# Nanobody variants against a Sphingobacterium colicin D immunity protein domain

The target was a colicin D immunity protein domain-containing protein from Sphingobacterium, possibly a single domain of it.

Target: MVDLKKVQEDYLLLLQLVQSEMAMNTSVESLFNYLKSKEGHFTHFDQNFNSKDLLEFIRTVNRYADEFLFSDQNNAQIRKLMNSIYENLG

Starting nanobody, numbered sequentially: QVQLQESGGGLVQAGSSLRLACAATGSIESLKFMGWYRQAPGKQRGMVAIIFSSGRTNYADSVKGRFTISRDNAKNTVYLQMNSLKPEDTATYYCHAFEDYDYSSSYSYSVYWGQGTQVTVSS

Structure prediction before any mutation:
């Protein structure tokens, strides 16, 4: 069973961490914009939920994120959040 | 709007404990999470600990098991209990808050930061 509140909370924290990375590394902005493009789907689960679409999205985010270097301070947490969302949607 | 005020920083020896506090004032009922970031000289600002409105917590690996975040809703205050402090914990610690609003045709959010409190851990 999908824990939608946990997925939403993890998504919001992920969004904030990626945003904080672009302040110091502007190349991350494209990843941030991509991640943000689906925020409505993560904030309106009860009407528009589609776990397959969101699962494919987070897989794409994960592959896309491999093209970037995150700070030593946040990289592990960013990866853990991506994995957490993937595991809860899968 | 939300204003954040940190307190509790200082200079301590390795192995010691400190407790940081962050009082939030203003329109705090939309906050989705609060927490702490830190920035050491020459480093980027990094997440330390987050507490969600649900009560779930999230910690950086480097502090897990040593630091505990908690919230006192009556005082609108978030605490960071820092135990077994190490020299690598030396940094400016910033209180952080995130809120969002889900408008029917749009989504918006705000990020808030405190002014920072210095923690220095000597060996």
């Amino acid at each position: 069973m999908v824990d939608l509140k946990k997925v939403q909370e993890d998504y919001l924290l992920l969004l904030q961490l990626v945003q904080s990375e672009m302040a110091m590394n502007t190349s991350v902005e494209s990843l941030f914009n991509y991640l943000k493009s689906k925020e409505g789907h993560f904030t309106h689960f009860d009407q528009n939920f589609n776990s397959k679409d969101l699962l494919e999205f987070i897989r794409t985010v994960n592959r896309y994120a491999d093209e970037f270097l995150f700070s030593d301070q946040n990289n592990a947490q960013i990866r853990k959040l991506m994995n957490s969302i993937y595991e809860n949607l899968g | 709007q939300v204003q954040l005020q940190e307190s509790g920083g200082g200079l301590v020896q390795a192995g010691s404990s400190l407790r940081l506090a962050c009082a939030a004032t203003g329109s705090i009922e939309s906050l989705k999470f609060m927490g702490w970031y830190r920035q050491a000289p020459g480093k980027q600002r990094g997440m330390v600990a987050i507490i969600f409105s649900s009560g779930r917590t999230n910690y950086a690996d480097s502090v897990k098991g040593r630091f505990t975040i908690s919230r006192d809703n009556a005082k609108n205050t978030v605490y960071l209990q820092m135990n077994s402090l190490k020299p690598e914990d030396t940094a400016t610690y910033y209180c952080h808050a995130f809120e969002d609003y889900d408008y029917s045709s749009s989504y918006s959010y705000s990020v808030y930061w405190g002014q920072g409190t210095q923690v220095t851990v000597s060996s």

All structures and binding outcomes here were predicted by computer, and none was measured.

## CDR2 and the aromatic contacts

The first variant, Ser54Asp in the binder's CDR2, reduced predicted binding. The serine had hydrogen-bonded to target Glu9, and the variant could not be placed reliably on the target. Repulsion between two neighbouring carboxylates was the likely cause. The starting design remained the incumbent.

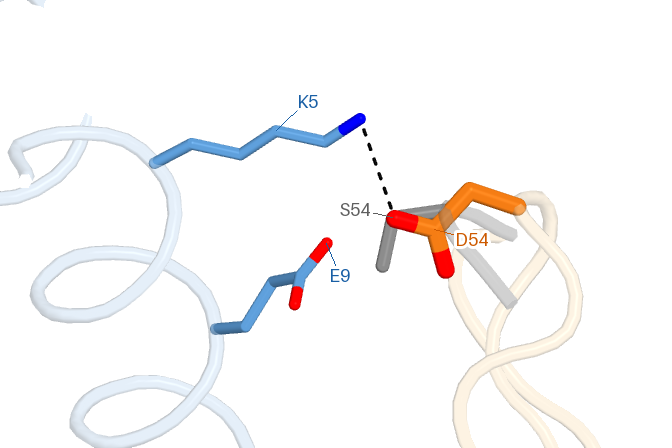
Ser54Asp near target Lys5 and Glu9, with the old side chain gray, the new one orange and target residues blue, as in every close-up. Only one of the repeated predictions is pictured each time, with dashes for its possible hydrogen bonds; the text goes by what most predictions agree on, which may be fewer bonds.

Asn58Asp, also in CDR2, weakened predicted binding. Asparagine had rested against target Leu13 and hydrogen-bonded to Gln77, whereas the aspartate left the binding mode uncertain. The shapes are similar, so the cost probably came from putting a charge beside a hydrophobic residue.

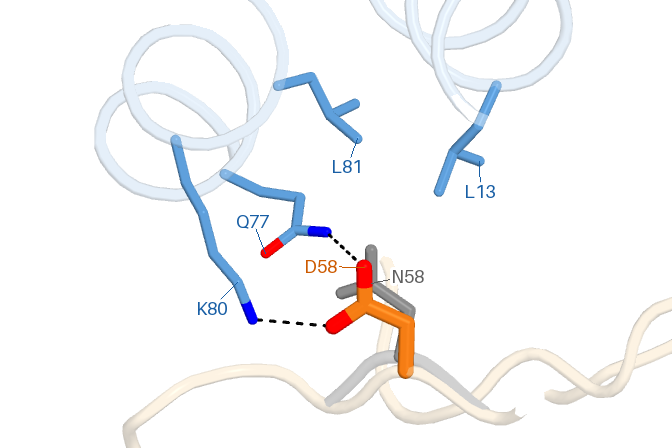
Asn58Asp with target Leu13, Gln77, Lys80 and Leu81.

With Phe33Leu/Phe52Leu/Tyr107Phe/Tyr109Glu, computed binding went down. Phe33 in CDR1 had covered target Leu12, Leu13 and Gln16, while Phe52 in CDR2 met Glu9 and Leu13. In CDR3, Tyr107 had touched target Glu39 and Thr43, and Tyr109 had contacted Lys36 and hydrogen-bonded to Gln19. No dependable complex emerged, and the loss could not be assigned among the four mutations.

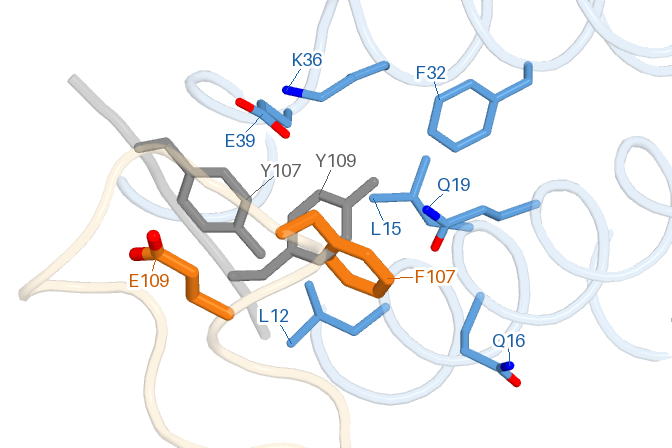
Tyr107Phe and Tyr109Glu overlaid on the earlier pose, near target Gln19, Lys36 and Glu39.

Predicted affinity decreased with Arg56Gln/Asp102Asn. Arg56 in CDR2 had formed salt bridges with target Glu9 and Asp10, despite lying against the like-charged Lys6. Asp102 in CDR3 had hydrogen-bonded to target His44. The neutral amides gave no settled binding mode, plausibly because the salt bridges were gone, although neither mutation was tested alone.

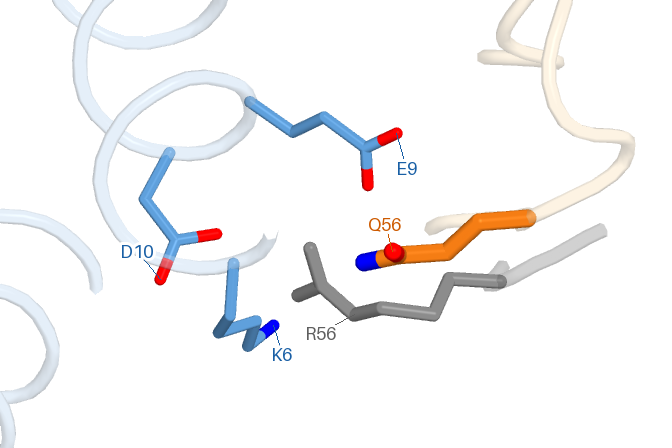
Arg56Gln with target Lys6, Glu9 and Asp10.

Phe33Met reduced predicted binding and left the nanobody's placement in doubt. Methionine is hydrophobic but flexible, and it may have fitted target Leu12, Leu13 and Gln16 less well than the ring had.

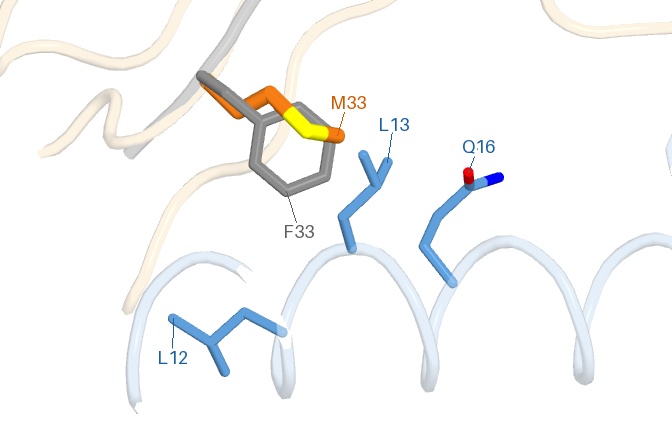
Phe33Met overlaid on the earlier pose, beside target Leu12, Leu13 and Gln16.

Ile50Leu/Asn58Ile/Tyr107Lys/Tyr109Val made predicted binding weaker. The first two mutations altered CDR2 side chains touching target Leu13, and the others removed the CDR3 rings facing target Gln19, Lys36, Glu39 and Thr43. Without a trustworthy model of the complex, the responsible change stayed unknown. The starting design was still the incumbent.

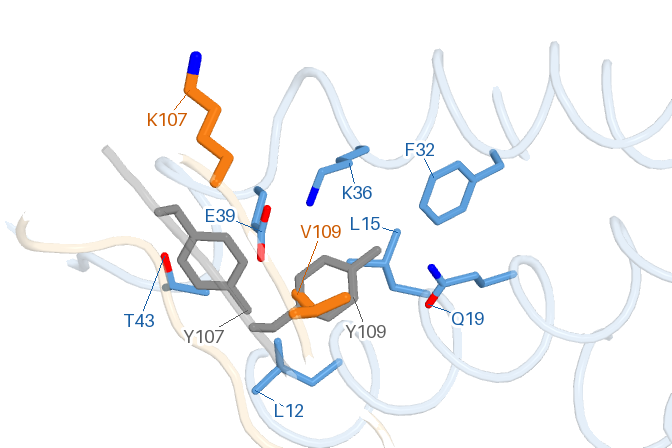
Tyr107Lys and Tyr109Val near target Gln19, Lys36, Glu39 and Thr43.

## The interface rim, CDR2 and CDR3

Leu31Ile/Val111Pro greatly improved predicted binding, and this variant became the incumbent. Position 31 in CDR1 had no consistent target contact before or after, and position 111 in CDR3 only grazed target Gln19 in both designs. Elsewhere, binder Tyr109 gained contacts with target Leu15 and Glu39, while framework Met47 lost those with Leu13 and Leu17.

The mutated residues' own contacts did not explain the gain. Proline restricts the backbone and may have helped shape CDR3, but its effect was not separated from that of Ile31.

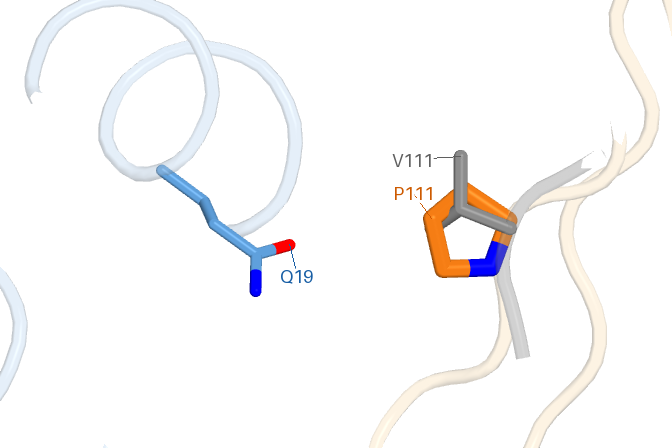
Val111Pro beside target Gln19.

On this background, Arg56Asn sharply decreased predicted affinity, and no reliable pose was found. Asparagine is too short and lacks the charge to replace the salt bridges to target Glu9 and Asp10. This single mutation suggested that those pairs outweighed any repulsion from target Lys6.

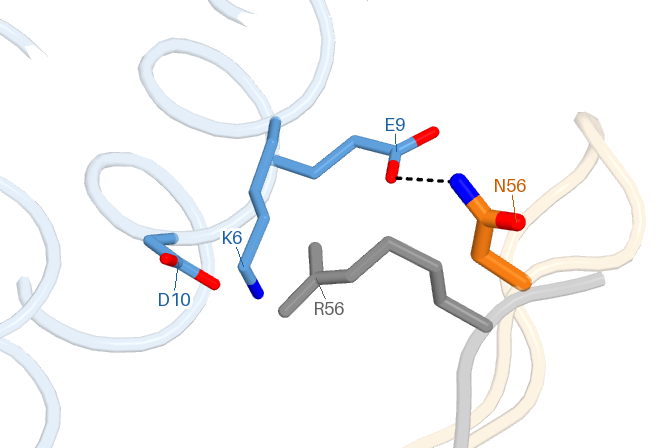
Arg56Asn with target Lys6, Glu9 and Asp10.

Asn58Val strengthened predicted binding and was carried forward. Valine kept the contact with target Leu13 and gave up the hydrogen bond to Gln77, so that bond appeared dispensable. Taken with the aspartate result, this suggested that a small nonpolar side chain suited the leucine surface better than a polar or charged one.

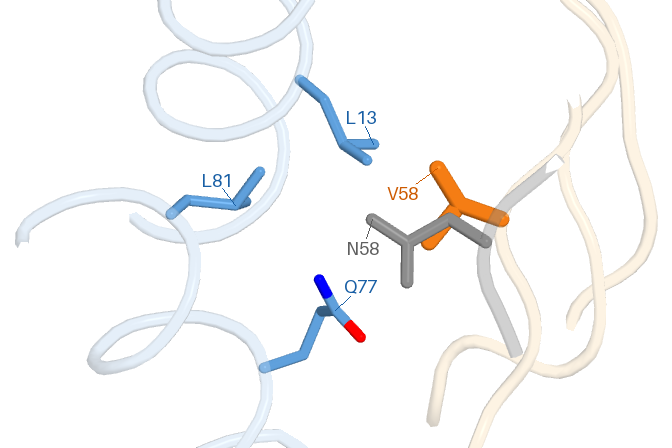
Asn58Val with target Leu13, Gln77 and Leu81.

Computed binding went up with Ser53Thr/Asp100Ala/Asp102Tyr/Ser108Ile, which became the incumbent. In CDR3, Asp100 had touched target Leu12 while sitting near the like-charged Glu39; alanine removed that charge and only brushed Leu12. Asp102 had by then lost regular contact with the target, whereas tyrosine reached His44.

Positions 53 in CDR2 and 108 in CDR3 stayed out of steady contact, and framework Gln44 lost a hydrogen bond to the backbone of target Ser20. Reduced repulsion and the new ring contact were both plausible contributors, but neither was isolated.

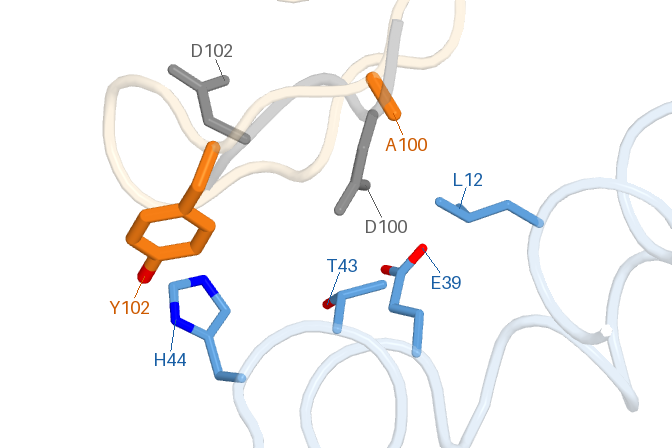
Asp100Ala and Asp102Tyr with target Leu12, Glu39, Thr43 and His44.

## Around target Leu13 and Gln16

Phe33Leu left predicted binding essentially unchanged, and the incumbent was kept. Leucine held target Leu13 but no longer reached Leu12 or Gln16. Binder His96 gained a hydrogen bond to target Gln16, Phe98 reached Leu15, and Tyr107 made a backbone hydrogen bond with Lys36. Against this, Tyr102 and Tyr107 lost packing with target His44, and Tyr107 also left Gly40. These changes may have cancelled out. A ring was not essential here, although methionine had fared worse on the starting design.

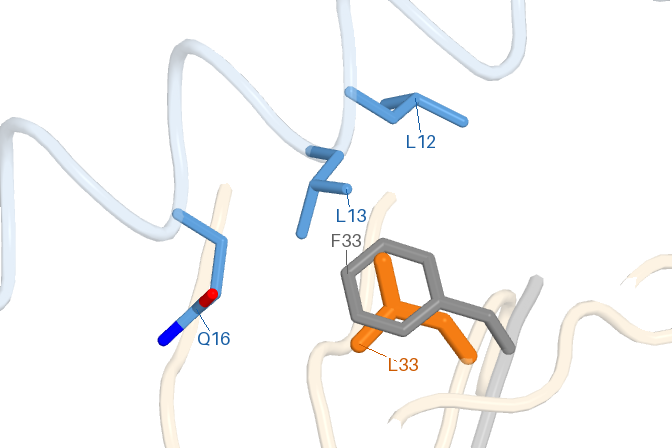
Phe33Leu with target Leu12, Leu13 and Gln16.

His96Arg in CDR3 decreased predicted affinity. Both residues lay against target Gln16, and the arginine gained no salt bridge, while binder Tyr107 lost its packing with target His44. The longer, charged side chain may have disturbed the loop, but the local contacts offered little explanation.

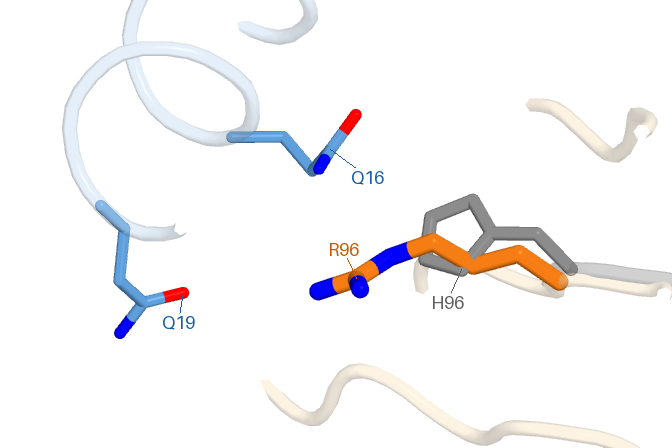
His96Arg beside target Gln16 and Gln19.

Predicted binding was much weaker with Phe33Asp/Ser54Tyr/Tyr59Phe/Tyr107Asp. Asp33 exchanged the ring's hydrophobic contacts for a hydrogen bond to target Gln16. Tyr54 touched target Lys5 instead of bonding to Glu9, and position 59 in CDR2 still only skimmed Gln77. Asp107 hydrogen-bonded to target Thr43 and His44 but brought a negative charge next to Glu39.

Binder Tyr37 also lost its hydrogen bond to target Gln16, and Phe52 came away from Leu13. The new polar contacts apparently could not offset these combined costs.

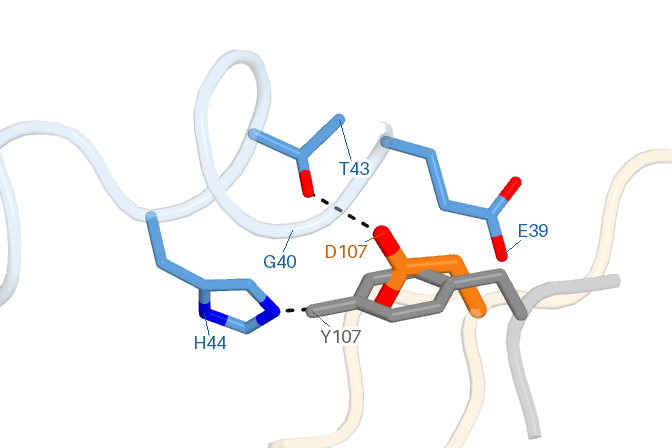
Tyr107Asp with target Glu39, Gly40, Thr43 and His44.

Thr53Asp/Val58Ser/Phe98Glu/Tyr102Ser greatly reduced predicted binding. Asp53 formed a salt bridge with target Lys5 but also approached the acidic Glu9. Ser58 kept target Leu13 and restored the hydrogen bond to Gln77. In CDR3, Glu98 lost the ring's contacts with target Leu12 and Gln16 and lay near Glu39, while Ser102 scarcely reached His44.

The nanobody shifted on the target, with binder Phe33 leaving target Leu13 and Tyr37 leaving Leu17. Lost hydrophobic contact and added repulsion probably both mattered, though their shares were unknown.

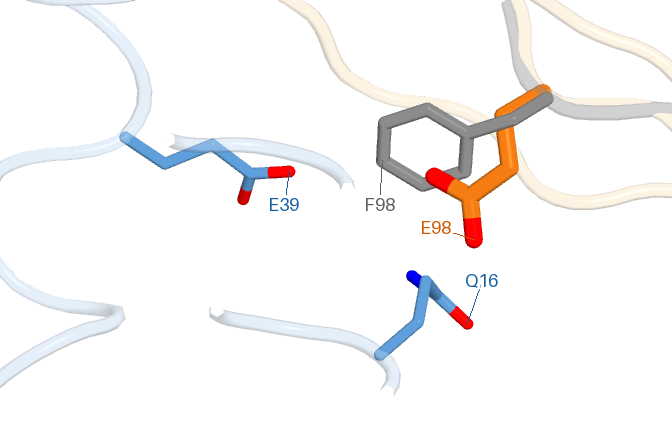
Phe98Glu near target Gln16 and Glu39, with the earlier binder overlaid on the new pose.

## Target Glu9, Asp10 and the binder's aromatic residues

Computed binding went down steeply with Ser54Val/Arg56Gly. Valine could not supply the serine's hydrogen bond to target Glu9, and glycine had no side chain to pair with Glu9 and Asp10. The variant had no well-defined placement, consistent with losing a polar anchor.

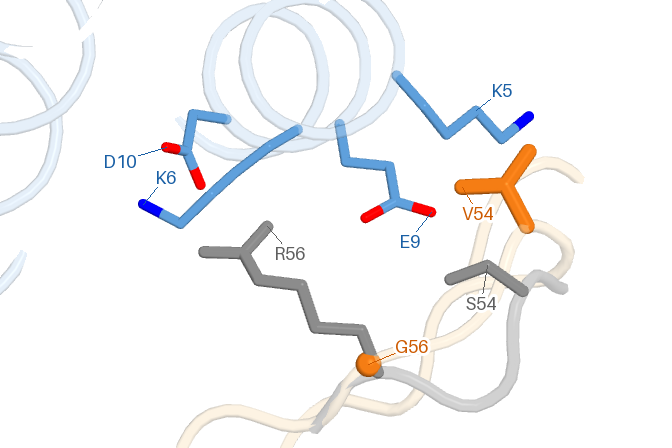
Ser54Val and Arg56Gly overlaid on the earlier pose, near target Lys5, Lys6, Glu9 and Asp10.

Ser54Lys/Arg56Glu also caused a large decrease in predicted affinity. The pair moved the positive charge to position 54 and put an acid where arginine had faced target Glu9 and Asp10. No credible complex was obtained, suggesting that a nearby lysine could not compensate for the charge reversal.

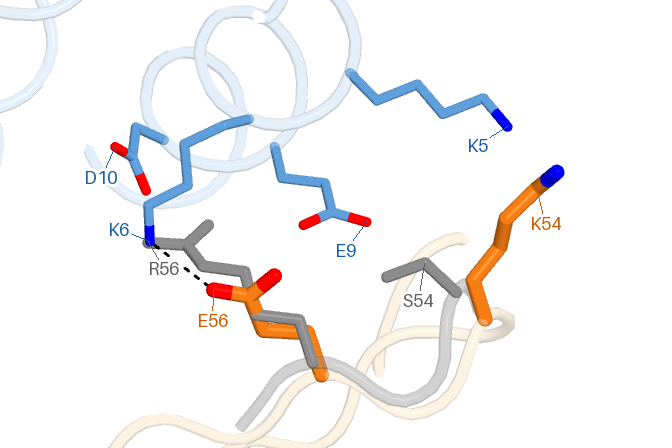
Ser54Lys and Arg56Glu with target Lys5, Lys6, Glu9 and Asp10.

Arg56Leu/Tyr107Trp weakened predicted binding. Leucine lost both salt bridges and made only glancing contact with target Lys6 and Glu9. Tryptophan lay against target Glu39 and Thr43 and hydrogen-bonded with both, but gave up Gly40 and His44; binder Tyr102 lost His44 too. The decline matched the other Arg56 replacements, so the tryptophan's own effect remained open.

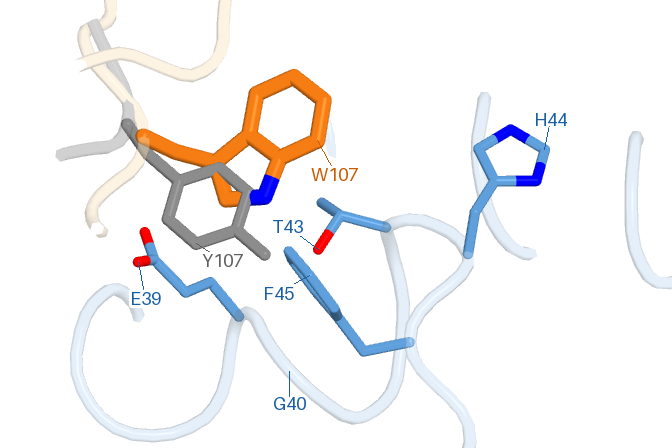
Tyr107Trp with target Glu39, Gly40, Thr43, His44 and Phe45.

Predicted binding fell far below the incumbent's with Phe33Tyr/Phe52Leu/Phe98Gln/Tyr109Lys. The three phenylalanines had together covered target Glu9, Leu12, Leu13 and Gln16. Tyr109 had spanned target Leu12, Leu15, Lys36 and Glu39, hydrogen-bonding to the last. The binding mode became uncertain, perhaps because so much aromatic surface changed at once.

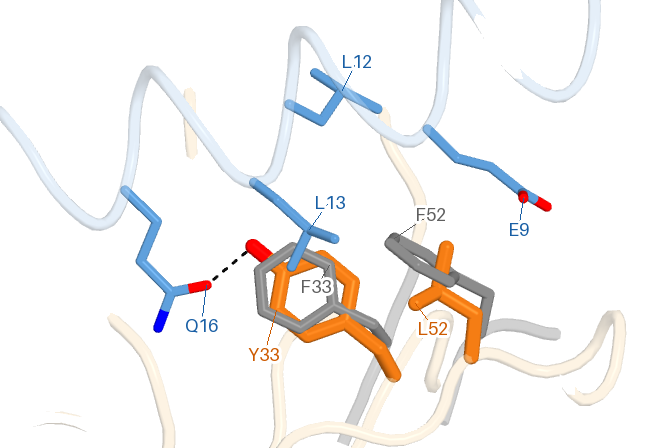
Phe33Tyr and Phe52Leu with target Glu9, Leu12, Leu13 and Gln16.

Arg56Gln/Tyr109Arg strongly reduced predicted binding and yielded no convincing pose. It removed the charge paired with target Glu9 and Asp10, along with the ring over Leu12 and Leu15. Arg109 could in principle have paired with target Glu39, but any benefit was insufficient. Replacing Arg56 had been very costly on its own, so position 109 could not be judged separately.

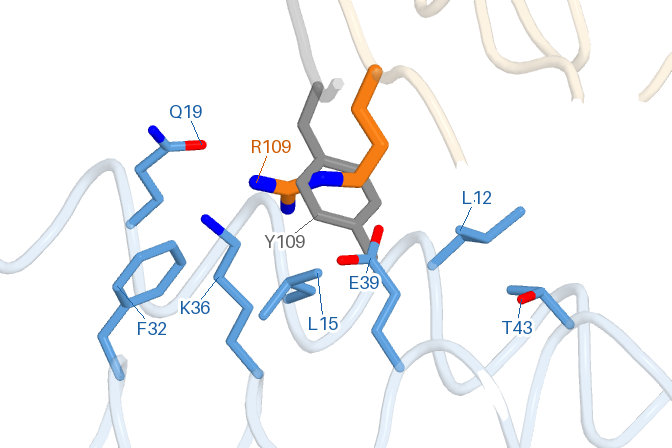
Tyr109Arg near target Leu12, Leu15, Lys36 and Glu39.

## What the target wants from a binder

The best design carried Leu31Ile/Ser53Thr/Asn58Val/Asp100Ala/Asp102Tyr/Ser108Ile/Val111Pro. Its predicted binding was much stronger than the starting design's, and its interface was modelled with confidence.

Final nanobody: QVQLQESGGGLVQAGSSLRLACAATGSIESIKFMGWYRQAPGKQRGMVAIIFTSGRTVYADSVKGRFTISRDNAKNTVYLQMNSLKPEDTATYYCHAFEAYYYSSSYIYSPYWGQGTQVTVSS

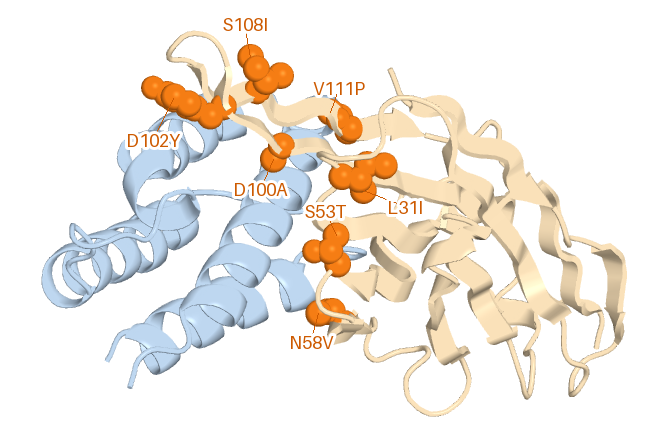
The final complex, with the target pale blue, the binder pale orange and side chains differing from the start as orange spheres.

The predictions favored a hydrophobic cover over target Leu12 and Leu13, supplied by binder Phe33, Ile50, Phe52, Val58 and Phe98. Valine was preferred to asparagine at 58, and leucine was tolerated at 33. Beside this patch, target Glu9 and Asp10 were best served by the long, positive Arg56 and the small hydrogen-bond donor Ser54. Every variant that replaced either lost predicted affinity.

In CDR3, the favored arrangement had His96 against target Gln16, Tyr102 and Tyr107 at His44, and Tyr109 reaching from Leu12 and Leu15 to Glu39. The support for these tyrosines came from contacts and combined mutations only. Ile31 and Pro111 were worth keeping as a pair, since they gave the largest predicted gain despite making almost no contact. The framework contacts went untested, including those of binder Tyr37 with target Gln16, Arg45 and Met47 with Asn74, and Asp61 with Lys80.

The predictions argued against acidic side chains near target Glu9, Asp10 or Leu13, and less directly near Glu39. They also disfavored methionine at binder position 33, arginine at 96, and replacing several aromatic contacts at once, even where new hydrogen bonds or a salt bridge formed in exchange.